Target, a bacterial thiamine pyrophosphate enzyme TPP-binding domain-containing protein: MKPEVGPLPLRRPATGTPDAPAAARTIYRRPILLSAQPTSYCPGCGHGIVHRLIAEVLEELGVADRTILVGSVGCAVFAYDYLRLDAVESPHGRAAAVATGVKRYRPDRVVFTYQGDGDLAAIGTAEIVHAAARGERITVIFVNNGIYGMTGGQMAPTTLAGQKTTSSPLGRDTRTQGYPLPVTELLSLLPGVAYAARGCIAEPGLIGKTKAMIRRAFDVQLEDTGLSIVEVLSTCPVGWGMTPTESMQRLESEVMGAYPVGLFVDRAKGVGQAMPAPVGRASPAGGCAAAAPGPGVPAKEAGPARPAEA

Starting design, a 71-residue minibinder: DEEEERAIKQLLIRVLNYDAMGFVPQHLLEAMAALGVYLIPDGDLVLADDADPKDKERVERIMDQQLGRKR

Folding the sequences together gives this model.
Amino acid sequence: MKPEVGPLPLRRPATGTPDAPAAARTIYRRPILLSAQPTSYCPGCGHGIVHRLIAEVLEELGVADRTILVGSVGCAVFAYDYLRLDAVESPHGRAAAVATGVKRYRPDRVVFTYQGDGDLAAIGTAEIVHAAARGERITVIFVNNGIYGMTGGQMAPTTLAGQKTTSSPLGRDTRTQGYPLPVTELLSLLPGVAYAARGCIAEPGLIGKTKAMIRRAFDVQLEDTGLSIVEVLSTCPVGWGMTPTESMQRLESEVMGAYPVGLFVDRAKGVGQAMPAPVGRASPAGGCAAAAPGPGVPAKEAGPARPAEA
Amino acid sequence: DEEEERAIKQLLIRVLNYDAMGFVPQHLLEAMAALGVYLIPDGDLVLADDADPKDKERVERIMDQQLGRKR
Repeated sequence: MKPEVGPLPLRRPATGTPDAPAAARTIYRRPILLSAQPTSYCPGCGHGIVHRLIAEVLEELGVADRTILVGSVGCAVFAYDYLRLDAVESPHGRAAAVATGVKRYRPDRVVFTYQGDGDLAAIGTAEIVHAAARGERITVIFVNNGIYGMTGGQMAPTTLAGQKTTSSPLGRDTRTQGYPLPVTELLSLLPGVAYAARGCIAEPGLIGKTKAMIRRAFDVQLEDTGLSIVEVLSTCPVGWGMTPTESMQRLESEVMGAYPVGLFVDRAKGVGQAMPAPVGRASPAGGCAAAAPGPGVPAKEAGPARPAEA
Repeated sequence: DEEEERAIKQLLIRVLNYDAMGFVPQHLLEAMAALGVYLIPDGDLVLADDADPKDKERVERIMDQQLGRKR
């Protein structure tokens, strides 16, 4: 059940907003899954946009009433307040493991994680790598803004070379502080990942593409084909020490250069690296050439011995 | 004409994005109102019945293409 906001005020128009005429029709409806509560995010922070996209997708798919959000630590923790979904809280780094357990207990549910880059790709690395390798039927959405915004603006695994943070005040020095981690590329190598893409909220066309990626990621879970991942390049104006406008410009001009937007894997559509065949037998996807006959096995003399082990 | 439709699309999407970030610049609301499009307190966008028919057609096409069928 999704309670209406009772006596709390609904969203209010800004002072000076033009009044709509009485004779008008709705052309865009704000997702019901978004709380009416004003967000606590910093002005220009991209989490609100990502929440809207997720809410739109879940409503359009008609799955909101059977979707479970597994939330994480950091700025993403506010997802519990702003998405009107059943939710399970997870310890720092554990969202993929918790989502795995929830999905295995309730396979009829749509289960997704919403994580920051530090939660997923630092302390949560073991959890996401193994969930991905197992092909767990969950959807992972994580925001890459290159910083731990909630905890003081520290360097994240995804912080760009030269990027200033409170733990890299002269800029990330790759000699002493390491290189930015290309998380989605790394995970896309794992055969259990059925869908992996990177989107961006820098400008309207990219936002539309990012929504389509989020929709496809949930479709992959509904098709039961493997783990799906969407990375969203986003902003943290306060943590970056920039205005919202400057942050969006930086996202497009610098961040996308280091983290290319695009599709890495969609296995159902033949996008991604082919998996090696198991030793000593035909490929596990032997039906991938459905028109081609399998290895010839004449009944009498040419029946190849099947491998005893994979 | 194609450039004008692209500019209208950019305007509508920017308003929704700013609204999702908790504020919408006044000049964008005014530009929307010139097309007959308004952001109401619920967070919905509405199109005035008396808006210019050419603008109504373009706005409706953009909303169907960009945001799917919300209604």

The site has two main parts. The binder's second strand pairs with a target strand running from Ala24 to Tyr28, while its first helix lies against target Ile49, Arg52 and Pro204. All structures and binding outcomes here are computer predictions, not measurements. Each variant makes swaps in the best binder so far, the working design, and is compared with it.

## Positions 23 and 44

What comes of changing phenylalanine 23 to histidine and aspartate 44 to glutamate? The variant ranks far worse. Strand residue Glu44 gains a salt bridge to target Arg29 but loses the hydrogen bond to target Arg30's backbone. Loop residue His23 gives up phenylalanine's packing against target Pro43. Either loss could matter.

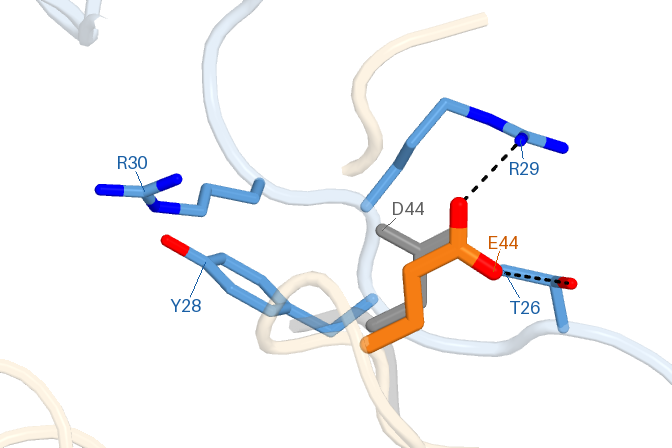
Aspartate 44 to glutamate, with the old side chain gray, the new one orange, and target Thr26, Arg29 and Arg30 blue. Throughout, dashed lines are the polar contacts of just the one model drawn; a bond that most other predictions lack is treated as absent in the text.

## Positions 16 and 28

How about leucine 16 to aspartate with leucine 28 to methionine? This pair outperforms the start in silico and becomes the working design. In the first helix, Leu16 rested on target Tyr28. The binder now shifts, and Asp16 meets target Gly48 and Arg52 and hydrogen-bonds to target Ile49's backbone. A small acid plausibly suits this spot beside an arginine. Position 28 makes no lasting contact before or after, though its contribution is not tested separately.

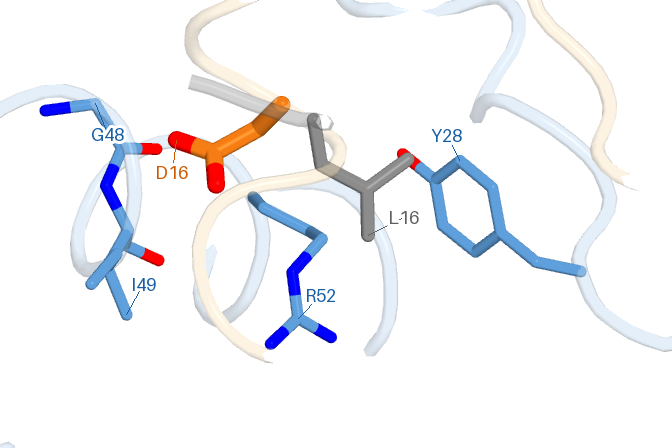
Leucine 16 to aspartate near target Tyr28, Gly48, Ile49 and Arg52, with the old binder overlaid on the new pose.

## Positions 13 and 55

What follows from isoleucine 13 to tyrosine and aspartate 55 to glutamine? The result ranks far worse. Binder Ile13 nestled among target Ile49, Pro204 and Ile207. Tyrosine leaves that proline and reaches target Met248 and Ile201 as the binder moves, suggesting that the ring is too bulky. Position 55 stays off the interface.

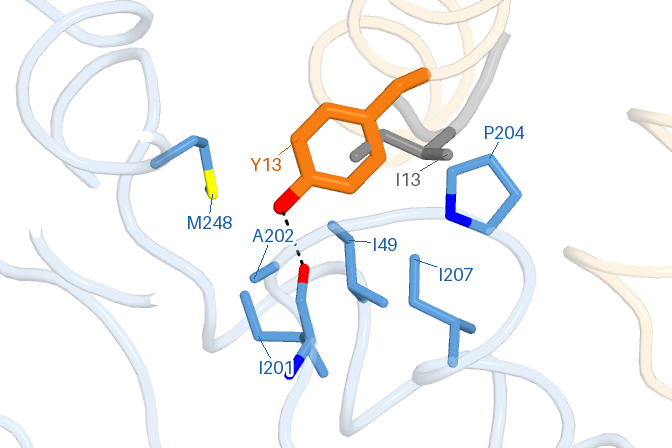
Isoleucine 13 to tyrosine among target Ile49, Ile201, Pro204, Ile207 and Met248.

## Positions 47 and 49

How do leucine 47 to methionine and aspartate 49 to tyrosine fare? They underperform badly in silico. Both keep their backbone bonds to the target, and Tyr49 adds packing against target Ala24 and Arg25. However, the binder shifts and its Ile13 leaves target Ile49. The local contacts do not explain the drop.

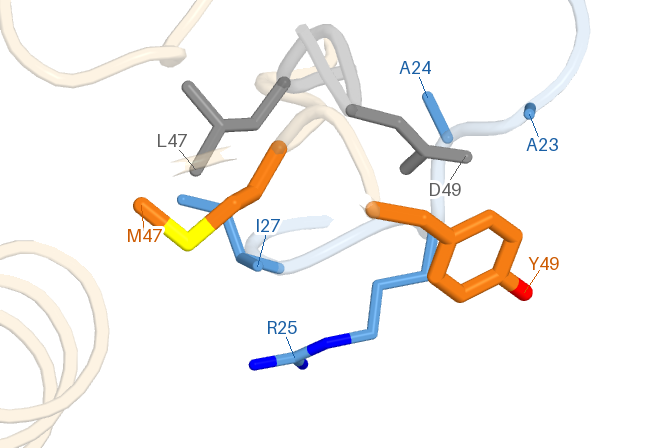
Leucine 47 to methionine and aspartate 49 to tyrosine along target Ala23, Ala24, Arg25 and Ile27.

## Positions 42 and 43

What about aspartate 42 to leucine with glycine 43 to methionine? This variant ranks far worse, and cannot be placed reliably on the target. The original residues only graze target Arg30, with the glycine also brushing target Tyr28. Two greasy side chains may disturb the turn into the binder's second strand.

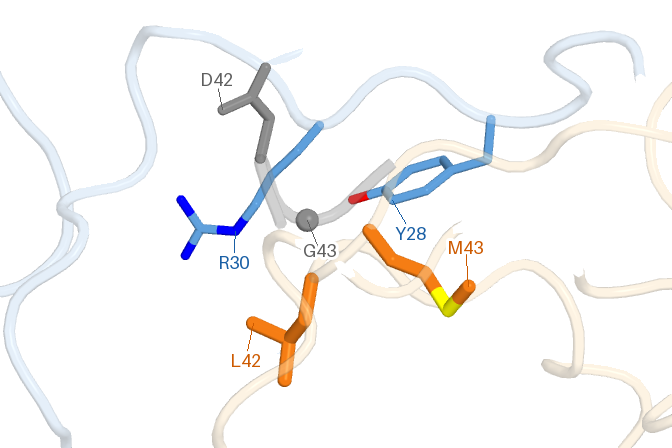
Aspartate 42 to leucine and glycine 43 to methionine, overlaid on the earlier pose near target Tyr28 and Arg30.

## Positions 16 and 47

Where do aspartate 16 to serine and leucine 47 to glutamine lead? To a far worse ranking. Ser16 loses the hydrogen bond to target Ile49 and only skims target Tyr28 and Arg52. Gln47 keeps the strand pairing but sets a polar group against hydrophobic target Ile27. Both swaps could contribute.

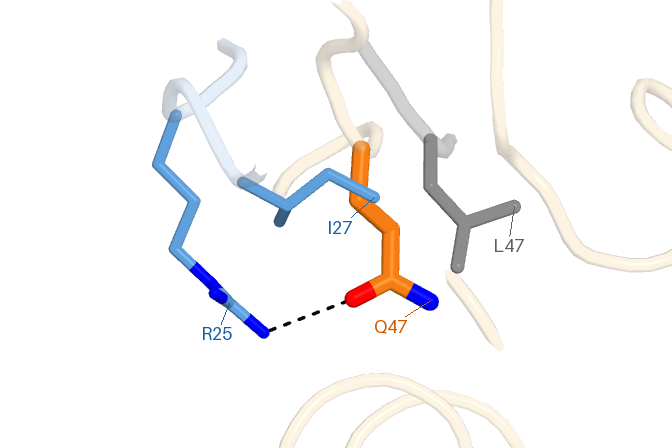
Leucine 47 to glutamine beside target Arg25 and Ile27.

## Positions 6 and 48

What happens with arginine 6 to asparagine and alanine 48 to valine? The ranking is about level, and neither swap is kept. Binder Arg6 had little contact to lose. Val48 sits against target Pro21 as alanine did, so there seems to be room for a slightly larger group.

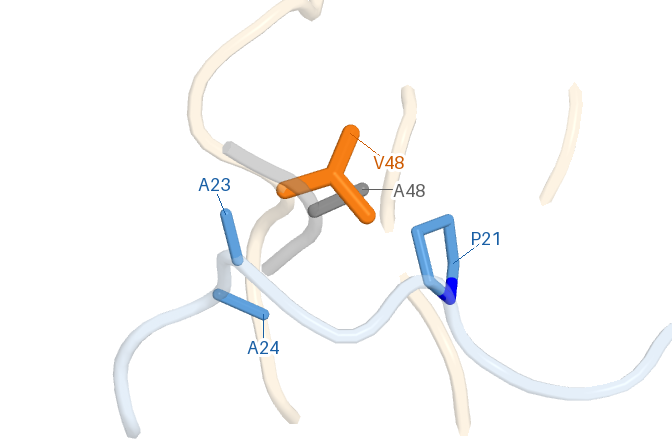
Alanine 48 to valine near target Pro21, Ala23 and Ala24.

## Positions 9 and 19

How does the design take lysine 9 to leucine and aspartate 19 to tryptophan? It underperforms in silico. Trp19 reaches target Arg30, where aspartate had no steady partner, but binder Ile13 loses target Pro204. Leu9 keeps that proline and also meets target Glu203, an acid that may prefer lysine nearby.

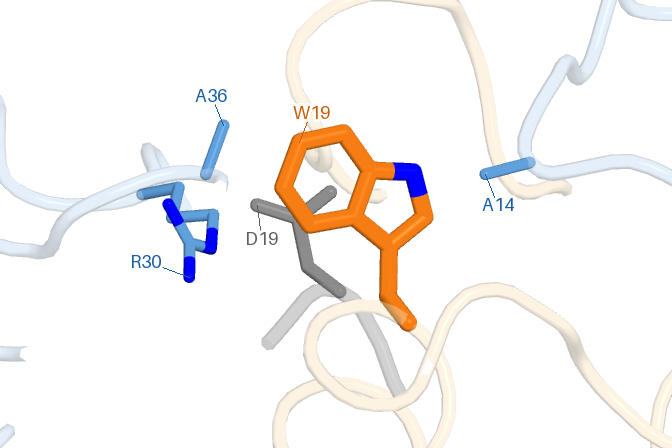
Aspartate 19 to tryptophan near target Ala14, Arg30 and Ala36.

## Positions 63 and 67

What do methionine 63 to glutamate and leucine 67 to phenylalanine bring? Together they rank far worse. Both original third-helix residues lean on target Tyr28. Glu63 trades that for target Ile27 and a salt bridge to target Arg25, while Phe67 keeps the tyrosine but loses a backbone hydrogen bond with target Lys211. The new charge pair apparently cannot compensate.

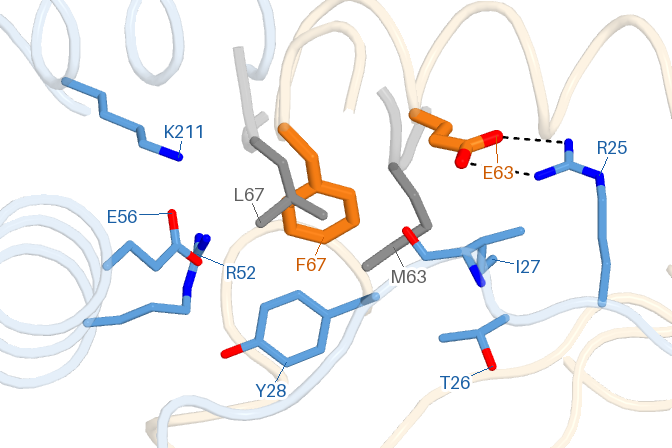
Methionine 63 to glutamate and leucine 67 to phenylalanine around target Arg25, Ile27, Tyr28 and Lys211.

## Positions 13 and 43

And isoleucine 13 to valine with glycine 43 to asparagine? They rank about the same, so the working design stands. Val13 retains target Pro204 and Ile207, consistent with a preference for compact hydrophobic groups. Asn43 settles against target Arg30, so glycine is not essential there.

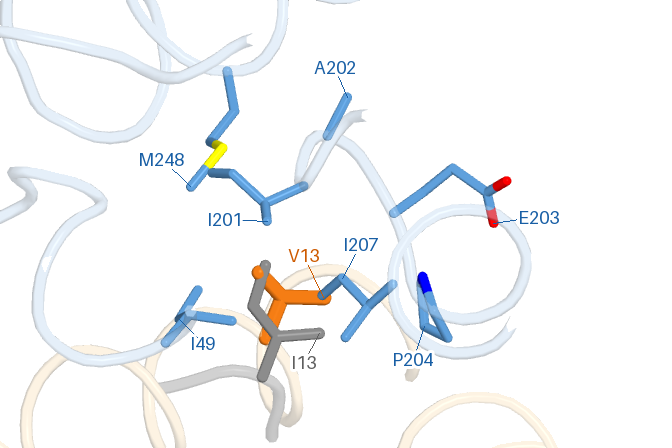
Isoleucine 13 to valine among target Ile49, Glu203, Pro204 and Ile207.

## Positions 34 and 60

What is the effect of alanine 34 to lysine and glutamate 60 to aspartate? The ranking hardly moves, and both are set aside. The shorter Asp60 still forms the salt bridge to target Arg25, which suggests that charge matters more than length. Position 34 has no steady target partner either way.

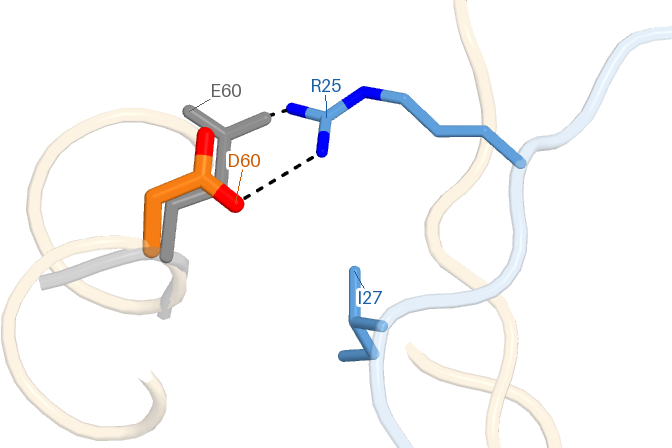
Glutamate 60 to aspartate beside target Arg25 and Ile27.

## Positions 48 and 66

How do alanine 48 to glycine and glutamine 66 to asparagine compare? They underperform heavily in silico, leaving no trustworthy arrangement to inspect. Binder Ala48 touched target Pro21, while Gln66 hydrogen-bonded to target Arg52 and lay against target Pro204 and Ile207. Glycine may loosen the strand, and asparagine may offer too little packing surface.

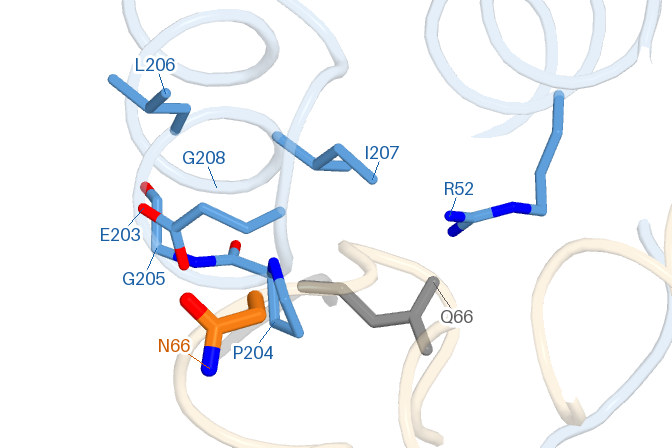
Glutamine 66 to asparagine, overlaid on the earlier pose near target Arg52, Pro204 and Ile207.

## Positions 19 and 66

What results from aspartate 19 to asparagine and glutamine 66 to isoleucine? The variant ranks better, and both swaps join the working design. Asn19 gains a backbone hydrogen bond with target Arg30. Ile66 bonds to target Arg52 through its backbone and keeps target Pro204 and Ile207, a nonpolar patch that probably suits it better than glutamine. Binder Asn17 also gains hydrogen bonds to the target backbone at Gly48 and Ile49. Neither swap can be credited alone.

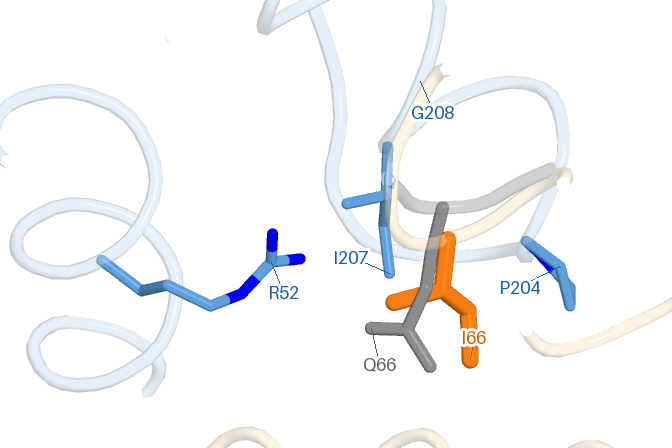
Glutamine 66 to isoleucine near target Arg52, Pro204 and Ile207.

## Positions 39 and 67

What if the swaps are leucine 39 to glutamate and leucine 67 to glutamate? The design ranks far worse. In the first strand, Glu39 loses leucine's contact with target Arg12. Glu67 stays on target Tyr28 but lets go of target Arg52 and Lys211, and nearby target Glu56 likely repels it.

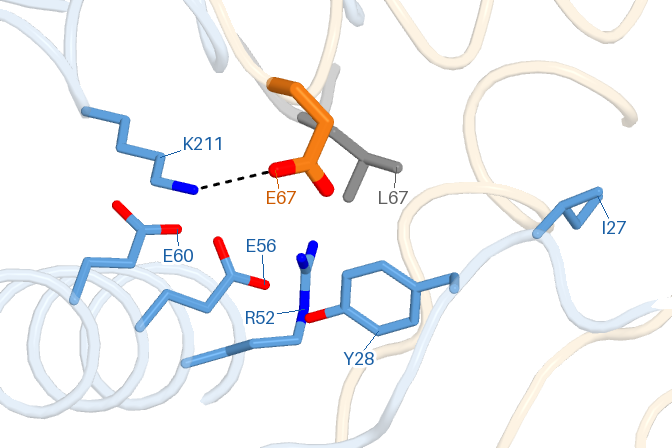
Leucine 67 to glutamate among target Tyr28, Arg52, Glu56 and Lys211.

## Positions 17 and 41

How do asparagine 17 to tyrosine and proline 41 to methionine turn out? In silico they underperform by a wide margin. The small amide of Asn17 bonded to the target backbone at Cys45, Gly48 and Ile49. Tyrosine abandons this network for target Pro204 and Ile201, probably a costly trade. Met41 reaches target Arg11, but losing proline may also slacken the binder's loop.

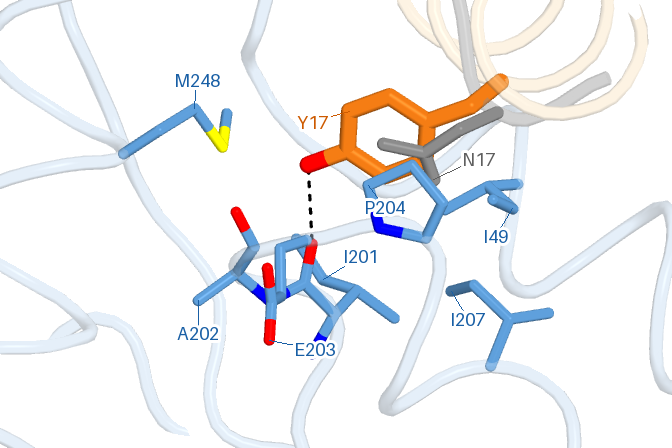
Asparagine 17 to tyrosine near target Ile49, Ile201 and Pro204, with the old binder overlaid on the new pose.

## Positions 21 and 26

What of methionine 21 to glutamine with glutamine 26 to lysine? The variant roughly ties and is not adopted. Gln21 preserves methionine's contacts with target Thr39 and Tyr41 and adds a hydrogen bond to target Cys45's backbone. Lys26 loses the bond to target Gly16. These effects may be small or may cancel.

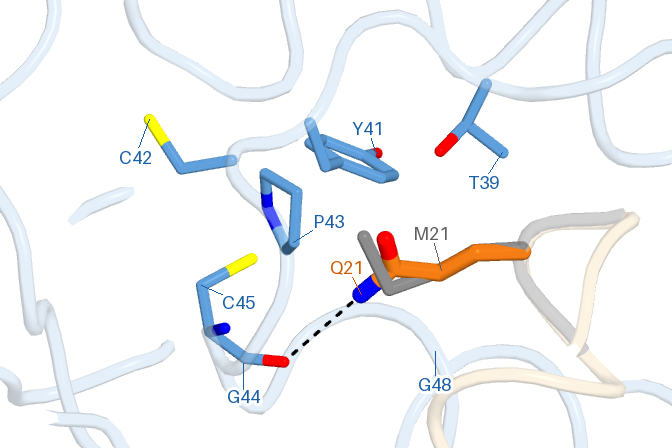
Methionine 21 to glutamine beside target Thr39, Tyr41 and Cys45.

## What the predictions favor

The best design carries leucine 16 to aspartate, aspartate 19 to asparagine, leucine 28 to methionine and glutamine 66 to isoleucine. It ranks far better than the start, and its predicted interface is confident.

Final design: DEEEERAIKQLLIRVDNYNAMGFVPQHMLEAMAALGVYLIPDGDLVLADDADPKDKERVERIMDQILGRKR

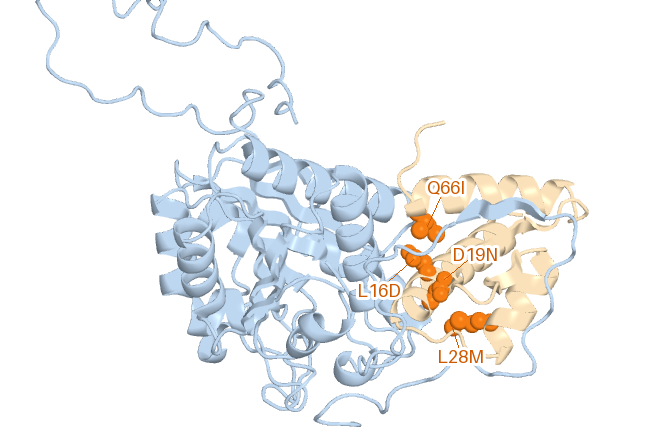
The final complex, with the target pale blue, the binder pale orange and the changed side chains as orange spheres.

The predictions favor a binder whose residues 45 to 49 pair with the target backbone, with hydrophobic side chains at 45, 47 and 67 covering target Ile27 and Tyr28. Compact nonpolar groups at binder positions 13 and 66 suit target Pro204 and Ile207. The polar anchors appear to be binder Asp16 beside target Arg52, Asn17 against the target backbone, and an acid at 60 facing target Arg25.

Because the swaps come in pairs, the warnings are inferences: avoid large rings at binder positions 13 and 17, acids at 39, 63 and 67, greasy residues at both 42 and 43, and trimming the side chains at 48 and 66 together.